The target is an Imm50 family immunity protein from Streptomyces lavendulocolor: MGESDWTAILRSAEILRDAYPTPPDPSECTLQYFQIDEREASVTVGFETLQLPSHPPADWEGKRYNTVEFYLRFTNVKRLRVVGWDFTIRNAEVSVSRSDEGIQVALASEGSHIQFAANQCLVPRMRSYLSAQE

The starting design is a 77-residue minibinder: MIIYVGGKEILPLELNPNSDLEIEIELILPKEDLAEVAEEIVKYAEENGIPFTAPAEPEDDTWEIKMKNKTIILKAR

A model of the two together, with the target as the first chain:
Amino acid sequence: MGESDWTAILRSAEILRDAYPTPPDPSECTLQYFQIDEREASVTVGFETLQLPSHPPADWEGKRYNTVEFYLRFTNVKRLRVVGWDFTIRNAEVSVSRSDEGIQVALASEGSHIQFAANQCLVPRMRSYLSAQE
Amino acid sequence: MIIYVGGKEILPLELNPNSDLEIEIELILPKEDLAEVAEEIVKYAEENGIPFTAPAEPEDDTWEIKMKNKTIILKAR
């Protein structure tokens, strides 16, 4: 389940890779957000991490923050299955791997899981803020 | 649509009636929220012209809403 190389398959992930020489492992992040948009054939998953970037974006200069949030948007999604998902789940084993049909994605926690295939994975947004969970 | 439980947003969900995308979603909800969430999904499908089949009345612990290539199942926690 090693996810240390997971960003190699991303498109337009410079936001994340520029800020983090070693990007956060989604399996060690807090799962914040899950969205399904079939009109665009996309799934968006949001993660929160206390791992702060060593090369933060320039527009964060002078900003006080202890938390970073980033999103993964998967496009051209196929065969989406959500099995027994309880939205109180905040941590999941996240697997993002390449296959001959594109990207295979799985999020699993106990007996609950989400899985789908996608053509691309983008990082559309990353932001920082101050959270009581410092 | 946005699915809410206890006033909290749990899933922004948009469906496309013209898509052949296979979607299978099983959600675990508090029992007291099943009927309301099921009604909102049915209203959403009706408002967007999405053909569906749903039981006239839900079973106690499960409500299943079927569409062409899509199935949404709500189960009690």

The site has two main stretches of the target, Y33 to R39 and V77 to T88, each offering a strand edge for backbone hydrogen bonds. Binder strand 2 pairs with the first and strand 3 with the second. Hydrophobic binder side chains cover target F34, I36, L80, V82 and F87, while target E38 meets a binder loop and binder K70.

Nothing here is measured in a laboratory: the structures and all effects on binding are a model's predictions. Each variant is made from, and compared with, the best design so far, called the template.

## Variant 1: positions 2, 16 and 24

Together, the swaps I2→E, N16→S and E24→Y are expected to enhance affinity. On strand 3, Y24 gives up a salt bridge with target R81 but lies against both R81 and V83, a surface that plausibly suits a broad ring. In the loop, S16 keeps the backbone hydrogen bond to target E38 and also touches R39. Position 2 has no lasting target contact.

Elsewhere, binder E14 gains a salt bridge with target R39, and binder N69 a hydrogen bond to target E38. No swap can be credited alone, and all three enter the template.

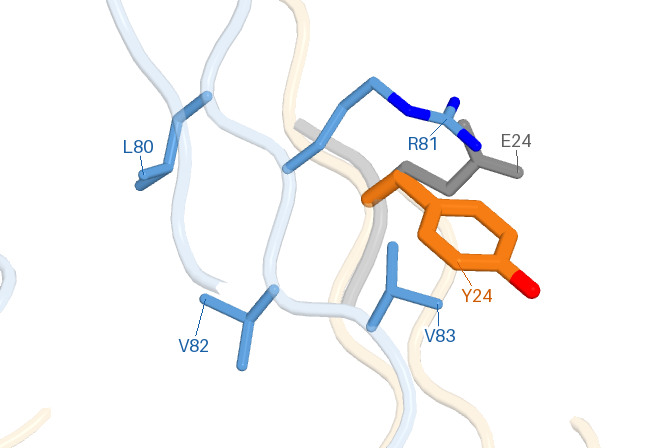
E24→Y beside target L80, R81, V82 and V83, with the old side chain gray, the new one orange and target residues blue. Here and below, any dashes link polar atoms that lie close in one sampled model; the text counts only contacts that most of the models share.

## Variant 2: position 9

E9→I is expected to help. Neither residue at this strand 2 position holds a contact with the target, so the interface does not explain the gain. Isoleucine favors strands and might steady this one. The swap is carried forward.

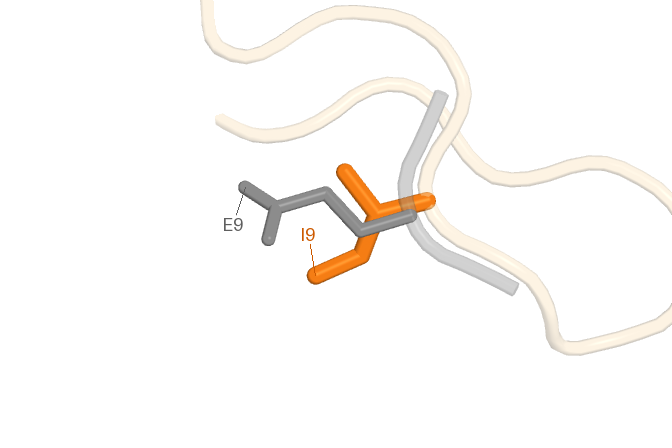
E9→I, with no target residue near enough to draw.

## Variant 3: positions 13 and 14

The pair L13→I and E14→D is expected to reduce affinity sharply. On strand 2, I13 still rests on target I36. D14 keeps the backbone pairing but loses the salt bridge and packing with target R39, and its shorter side chain puts a negative charge close to target D37. Repulsion is a likely cause, though I13 may share the blame. The template stands.

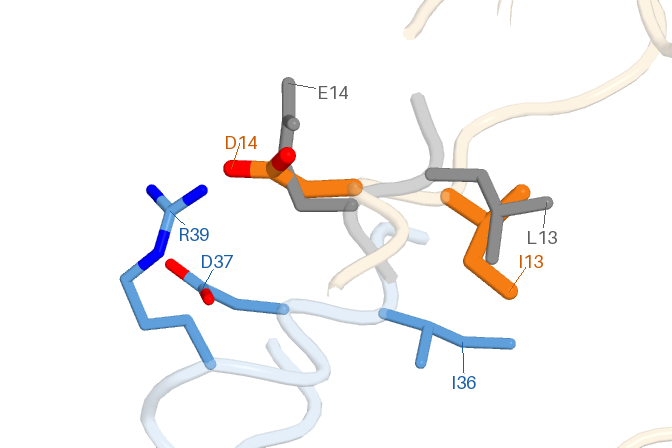
E14→D and L13→I near target I36, D37 and R39.

## Variant 4: positions 12, 27 and 28

Combining P12→W, L27→V and I28→D is expected to hurt badly. W12 keeps proline's contacts with target Y33 and Q35, and V27 touches target F87. The visible losses lie on strand 3: D28 lacks isoleucine's packing against target W85 and D86, and binder E26 loses a hydrogen bond to the backbone of target G84. An acid near target D86 may also be unfavorable, but the three effects cannot be separated. None of the swaps is kept.

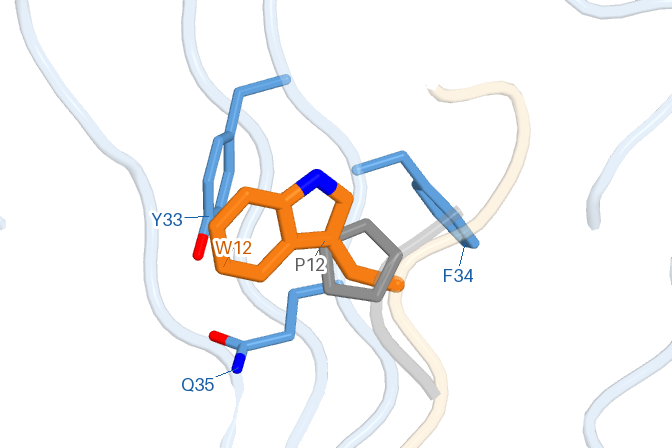
P12→W alongside target Y33, F34 and Q35.

## Variant 5: position 70

K70→V, on strand 5, is expected to reduce affinity greatly. Lysine lies against target E38 and forms a salt bridge with it, whereas the short, neutral valine hardly reaches it. The acid is surrounded by binder residues and probably needs a countercharge to offset its reduced access to water. K70 stays.

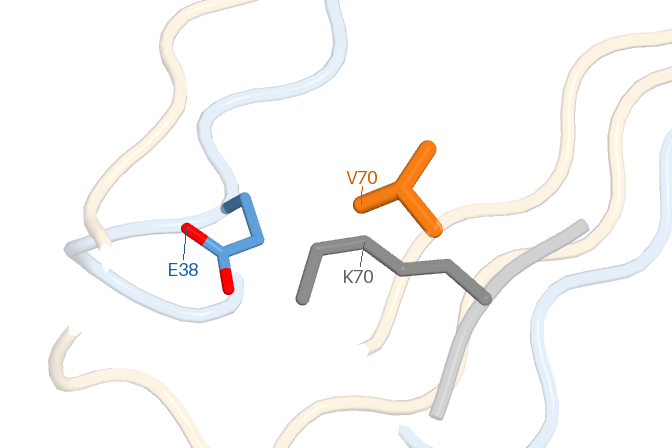
K70→V opposite target E38.

## Variant 6: position 44

In helix 1, Y44→Q is expected to hurt. Neither side chain makes a consistent target contact, but binder L11 comes off target I36 and binder L29 meets target F87. The effect may be indirect, with tyrosine supporting the fold behind the interface. The template keeps Y44.

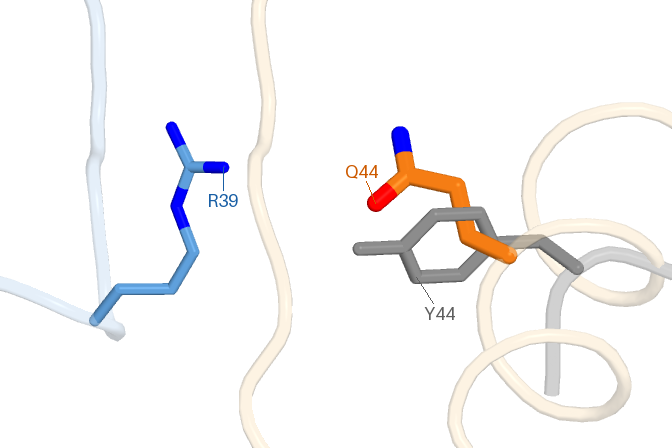
Y44→Q, with target R39 in view.

## Variant 7: position 14

The swap E14→Y is expected to enhance affinity. Tyrosine preserves the backbone bonds to target I36 and E38, still lies against D37 and R39, and extends to Q35. The salt bridge with target R39 is gone, which suggests that broad coverage, without a negative charge beside D37, is worth more than that ion pair. Y14 joins the template.

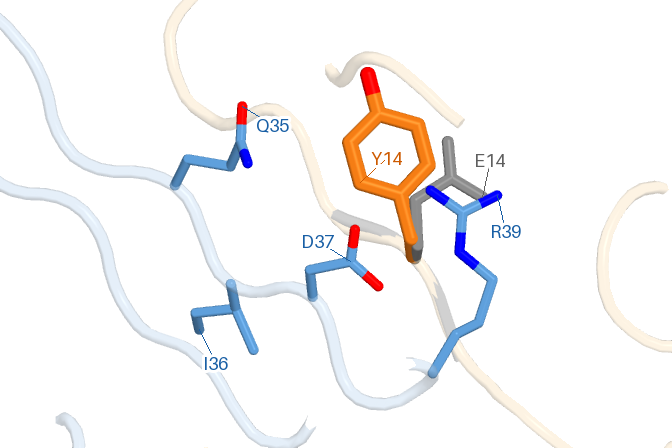
E14→Y among target Q35, I36, D37 and R39.

## Variant 8: position 11

L11→F is expected to leave affinity about the same. Both side chains reach from strand 2 to target F34 and I36. Target F87 loses contact with binder positions 11 and 27 but gains binder V5, so the larger ring seems merely to rearrange the hydrophobic packing. Leucine is retained.

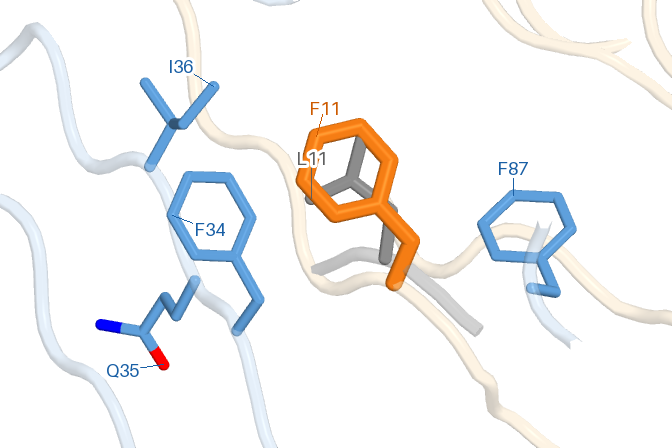
L11→F next to target F34, Q35, I36 and F87.

## Variant 9: positions 12 and 27

Made together, P12→Y and L27→I are expected to help. Y12 still covers target Y33 and Q35, and it adds a backbone hydrogen bond with F34 to the one with I36. Proline has no amide hydrogen to donate, so replacing it can extend the strand pairing.

I27 touches target F87, as leucine does in the template. The added bond is an attractive explanation, but it is not tested separately. Both swaps are adopted.

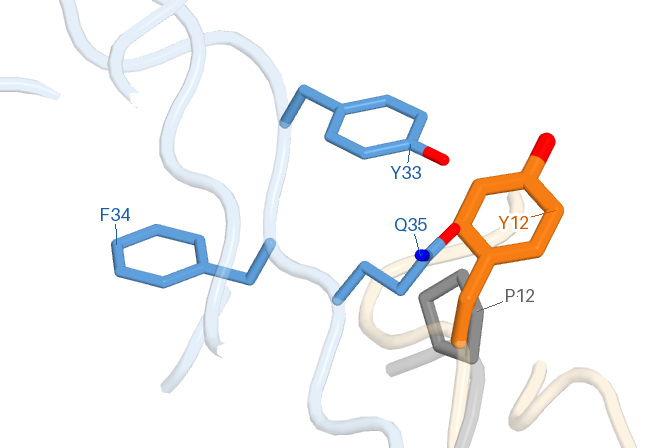
P12→Y against target Y33, F34 and Q35.

## Variant 10: position 15

L15→V, in the loop after strand 2, is expected to reduce affinity. Either residue only grazes target E38 and R39. However, binder N69 loses its hydrogen bond to target E38, and binder L21 shifts from target A41 to E38. Leucine may help shape the binder around that acid, and it remains in the template.

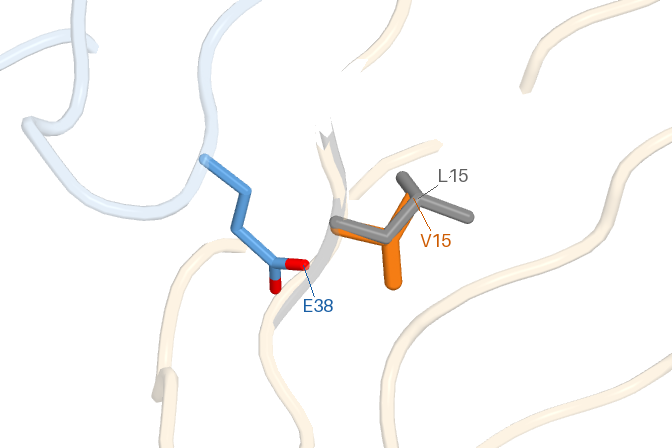
L15→V near target E38.

## Variant 11: position 13

The swap L13→K is expected to hurt severely. Leucine covers target I36, whereas lysine lies against Q35 and meets I36 through the backbone. Binder L11 also leaves target F34, I36 and F87. Burying a charge on a hydrophobic patch is costly, and strand 2 appears to shift to avoid it. The swap is discarded.

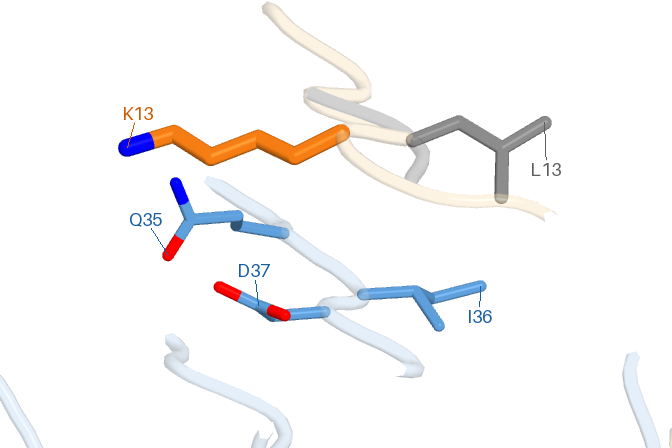
L13→K by target Q35, I36 and D37, with the old binder laid onto the new pose.

## Variant 12: position 28

I28→V is expected to make little difference. Valine keeps the packing against target G84, W85 and D86, along with the backbone bond to W85. Isoleucine's extra carbon therefore looks dispensable, though the template is left as it is.

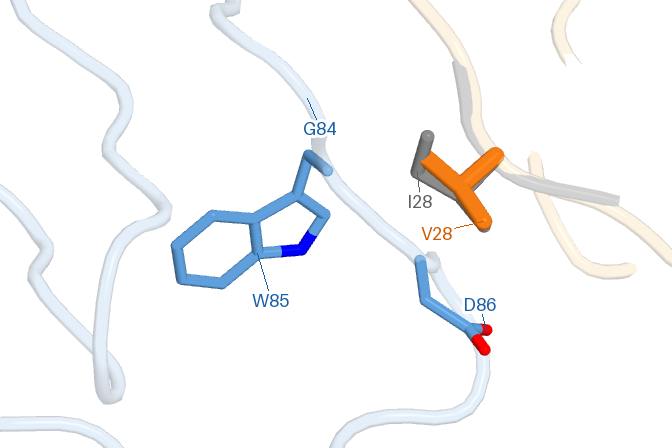
I28→V beside target G84, W85 and D86.

## Variant 13: position 10

With I10→V, affinity is expected to stay roughly level. The smaller side chain still reaches from strand 2 to target F87, and binder V5 picks up target T88. Either branched hydrophobic residue seems adequate, and I10 stays.

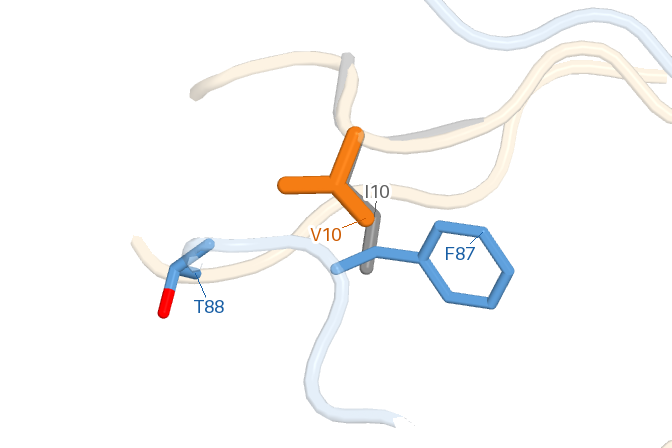
I10→V near target F87 and T88.

## Variant 14: positions 14 and 24

Y14→A with Y24→I is expected to reduce affinity steeply. Both positions keep their backbone hydrogen bonds, but A14 no longer reaches target Q35 or R39, and I24 loses target R81 and V83. Strand pairing alone apparently cannot replace the coverage of the rings, although each swap's share of the loss is unknown. Both tyrosines remain.

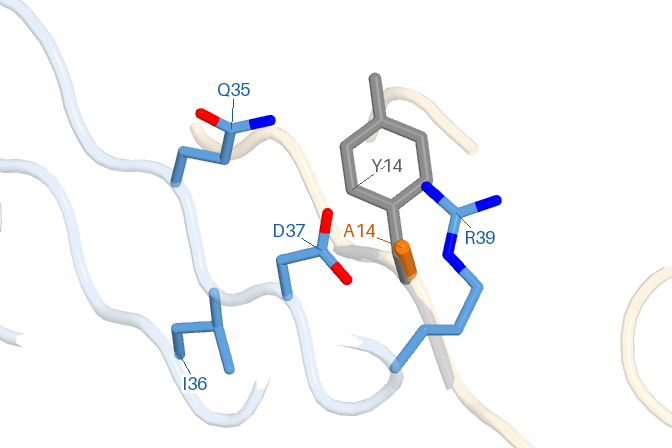
Y14→A facing target Q35, I36, D37 and R39.

## Variant 15: positions 12 and 14

The combination of Y12→V and Y14→Q is expected to hurt. V12 has the same target partners as tyrosine, with less surface to offer them. Q14 forms a hydrogen bond to target Q35 but loses R39. The new polar bond seems too little to repay the loss of two rings, and neither swap is taken up.

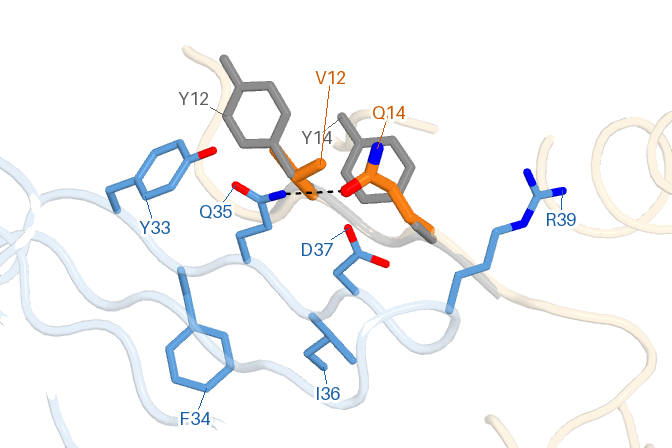
Y14→Q and Y12→V along target Y33 to D37 and R39.

## Variant 16: positions 11 and 12

Pairing L11→V with Y12→K is expected to reduce affinity. V11 holds target F34 and F87 but falls short of I36, which binder I25 now touches. K12 keeps the backbone bonds and the contacts with target Y33 and Q35. The cost could come from valine's shorter reach, from trading a ring for a flexible chain, or from both. The template is unchanged.

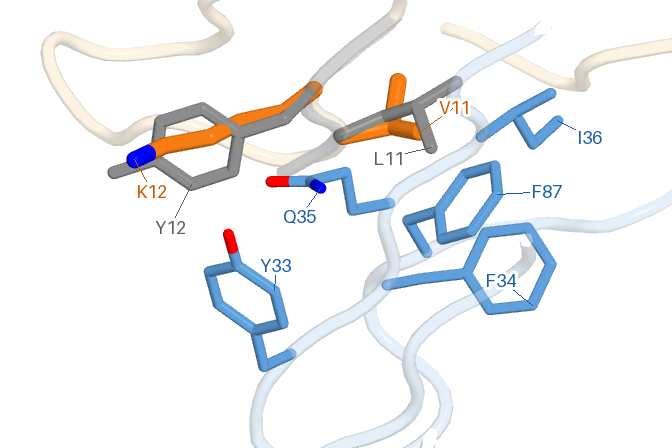
Y12→K and L11→V with target Y33 to I36 and F87.

## The resulting design

The best design overall is variant 9: MEIYVGGKIILYLYLSPNSDLEIYIEIILPKEDLAEVAEEIVKYAEENGIPFTAPAEPEDDTWEIKMKNKTIILKAR

It carries I2→E, E9→I, P12→Y, E14→Y, N16→S, E24→Y and L27→I, which together are expected to enhance affinity greatly over the start. Its interface is predicted with confidence and also includes a salt bridge from binder R77 to target D86.

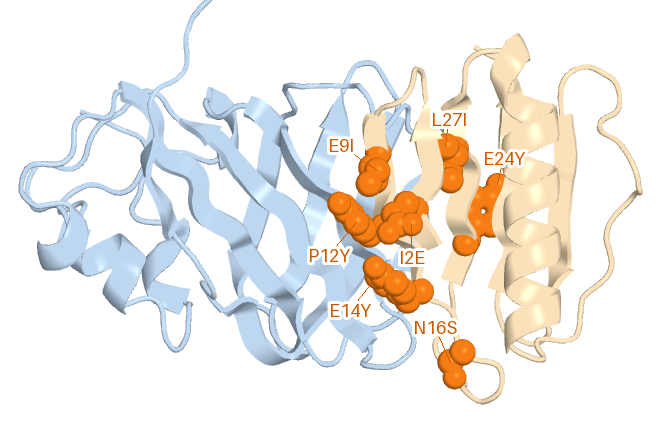
The whole final complex, with the target pale blue, the binder pale orange and side chains that differ from the start as orange spheres.

## What this target wants

The predictions favor a binder that pairs with both target strand edges, through the backbone at binder positions 12 and 14 on one side and 22, 24, 26 and 28 on the other. Tyrosines are favored over these edges: Y12 on target Y33 and Q35, Y14 on target Q35, D37 and R39, and Y24 on target R81 and V83. Only Y14 is supported by a swap made alone.

The target patch of F34, I36 and F87 is best matched by hydrophobic residues at binder positions 10, 11, 13 and 27. Valine is tolerated at 10 and at 28, and phenylalanine at 11. Target E38 is best served by binder K70, with hydrogen bonds from binder S16, S19 and N69.

The predictions argue against lysine at 13, the loss of K70 and, on the evidence of combined swaps, aspartate at 14 or 28 and smaller replacements for the interface tyrosines. They also favor keeping binder L15 and Y44, which appear to matter despite having little contact with the target.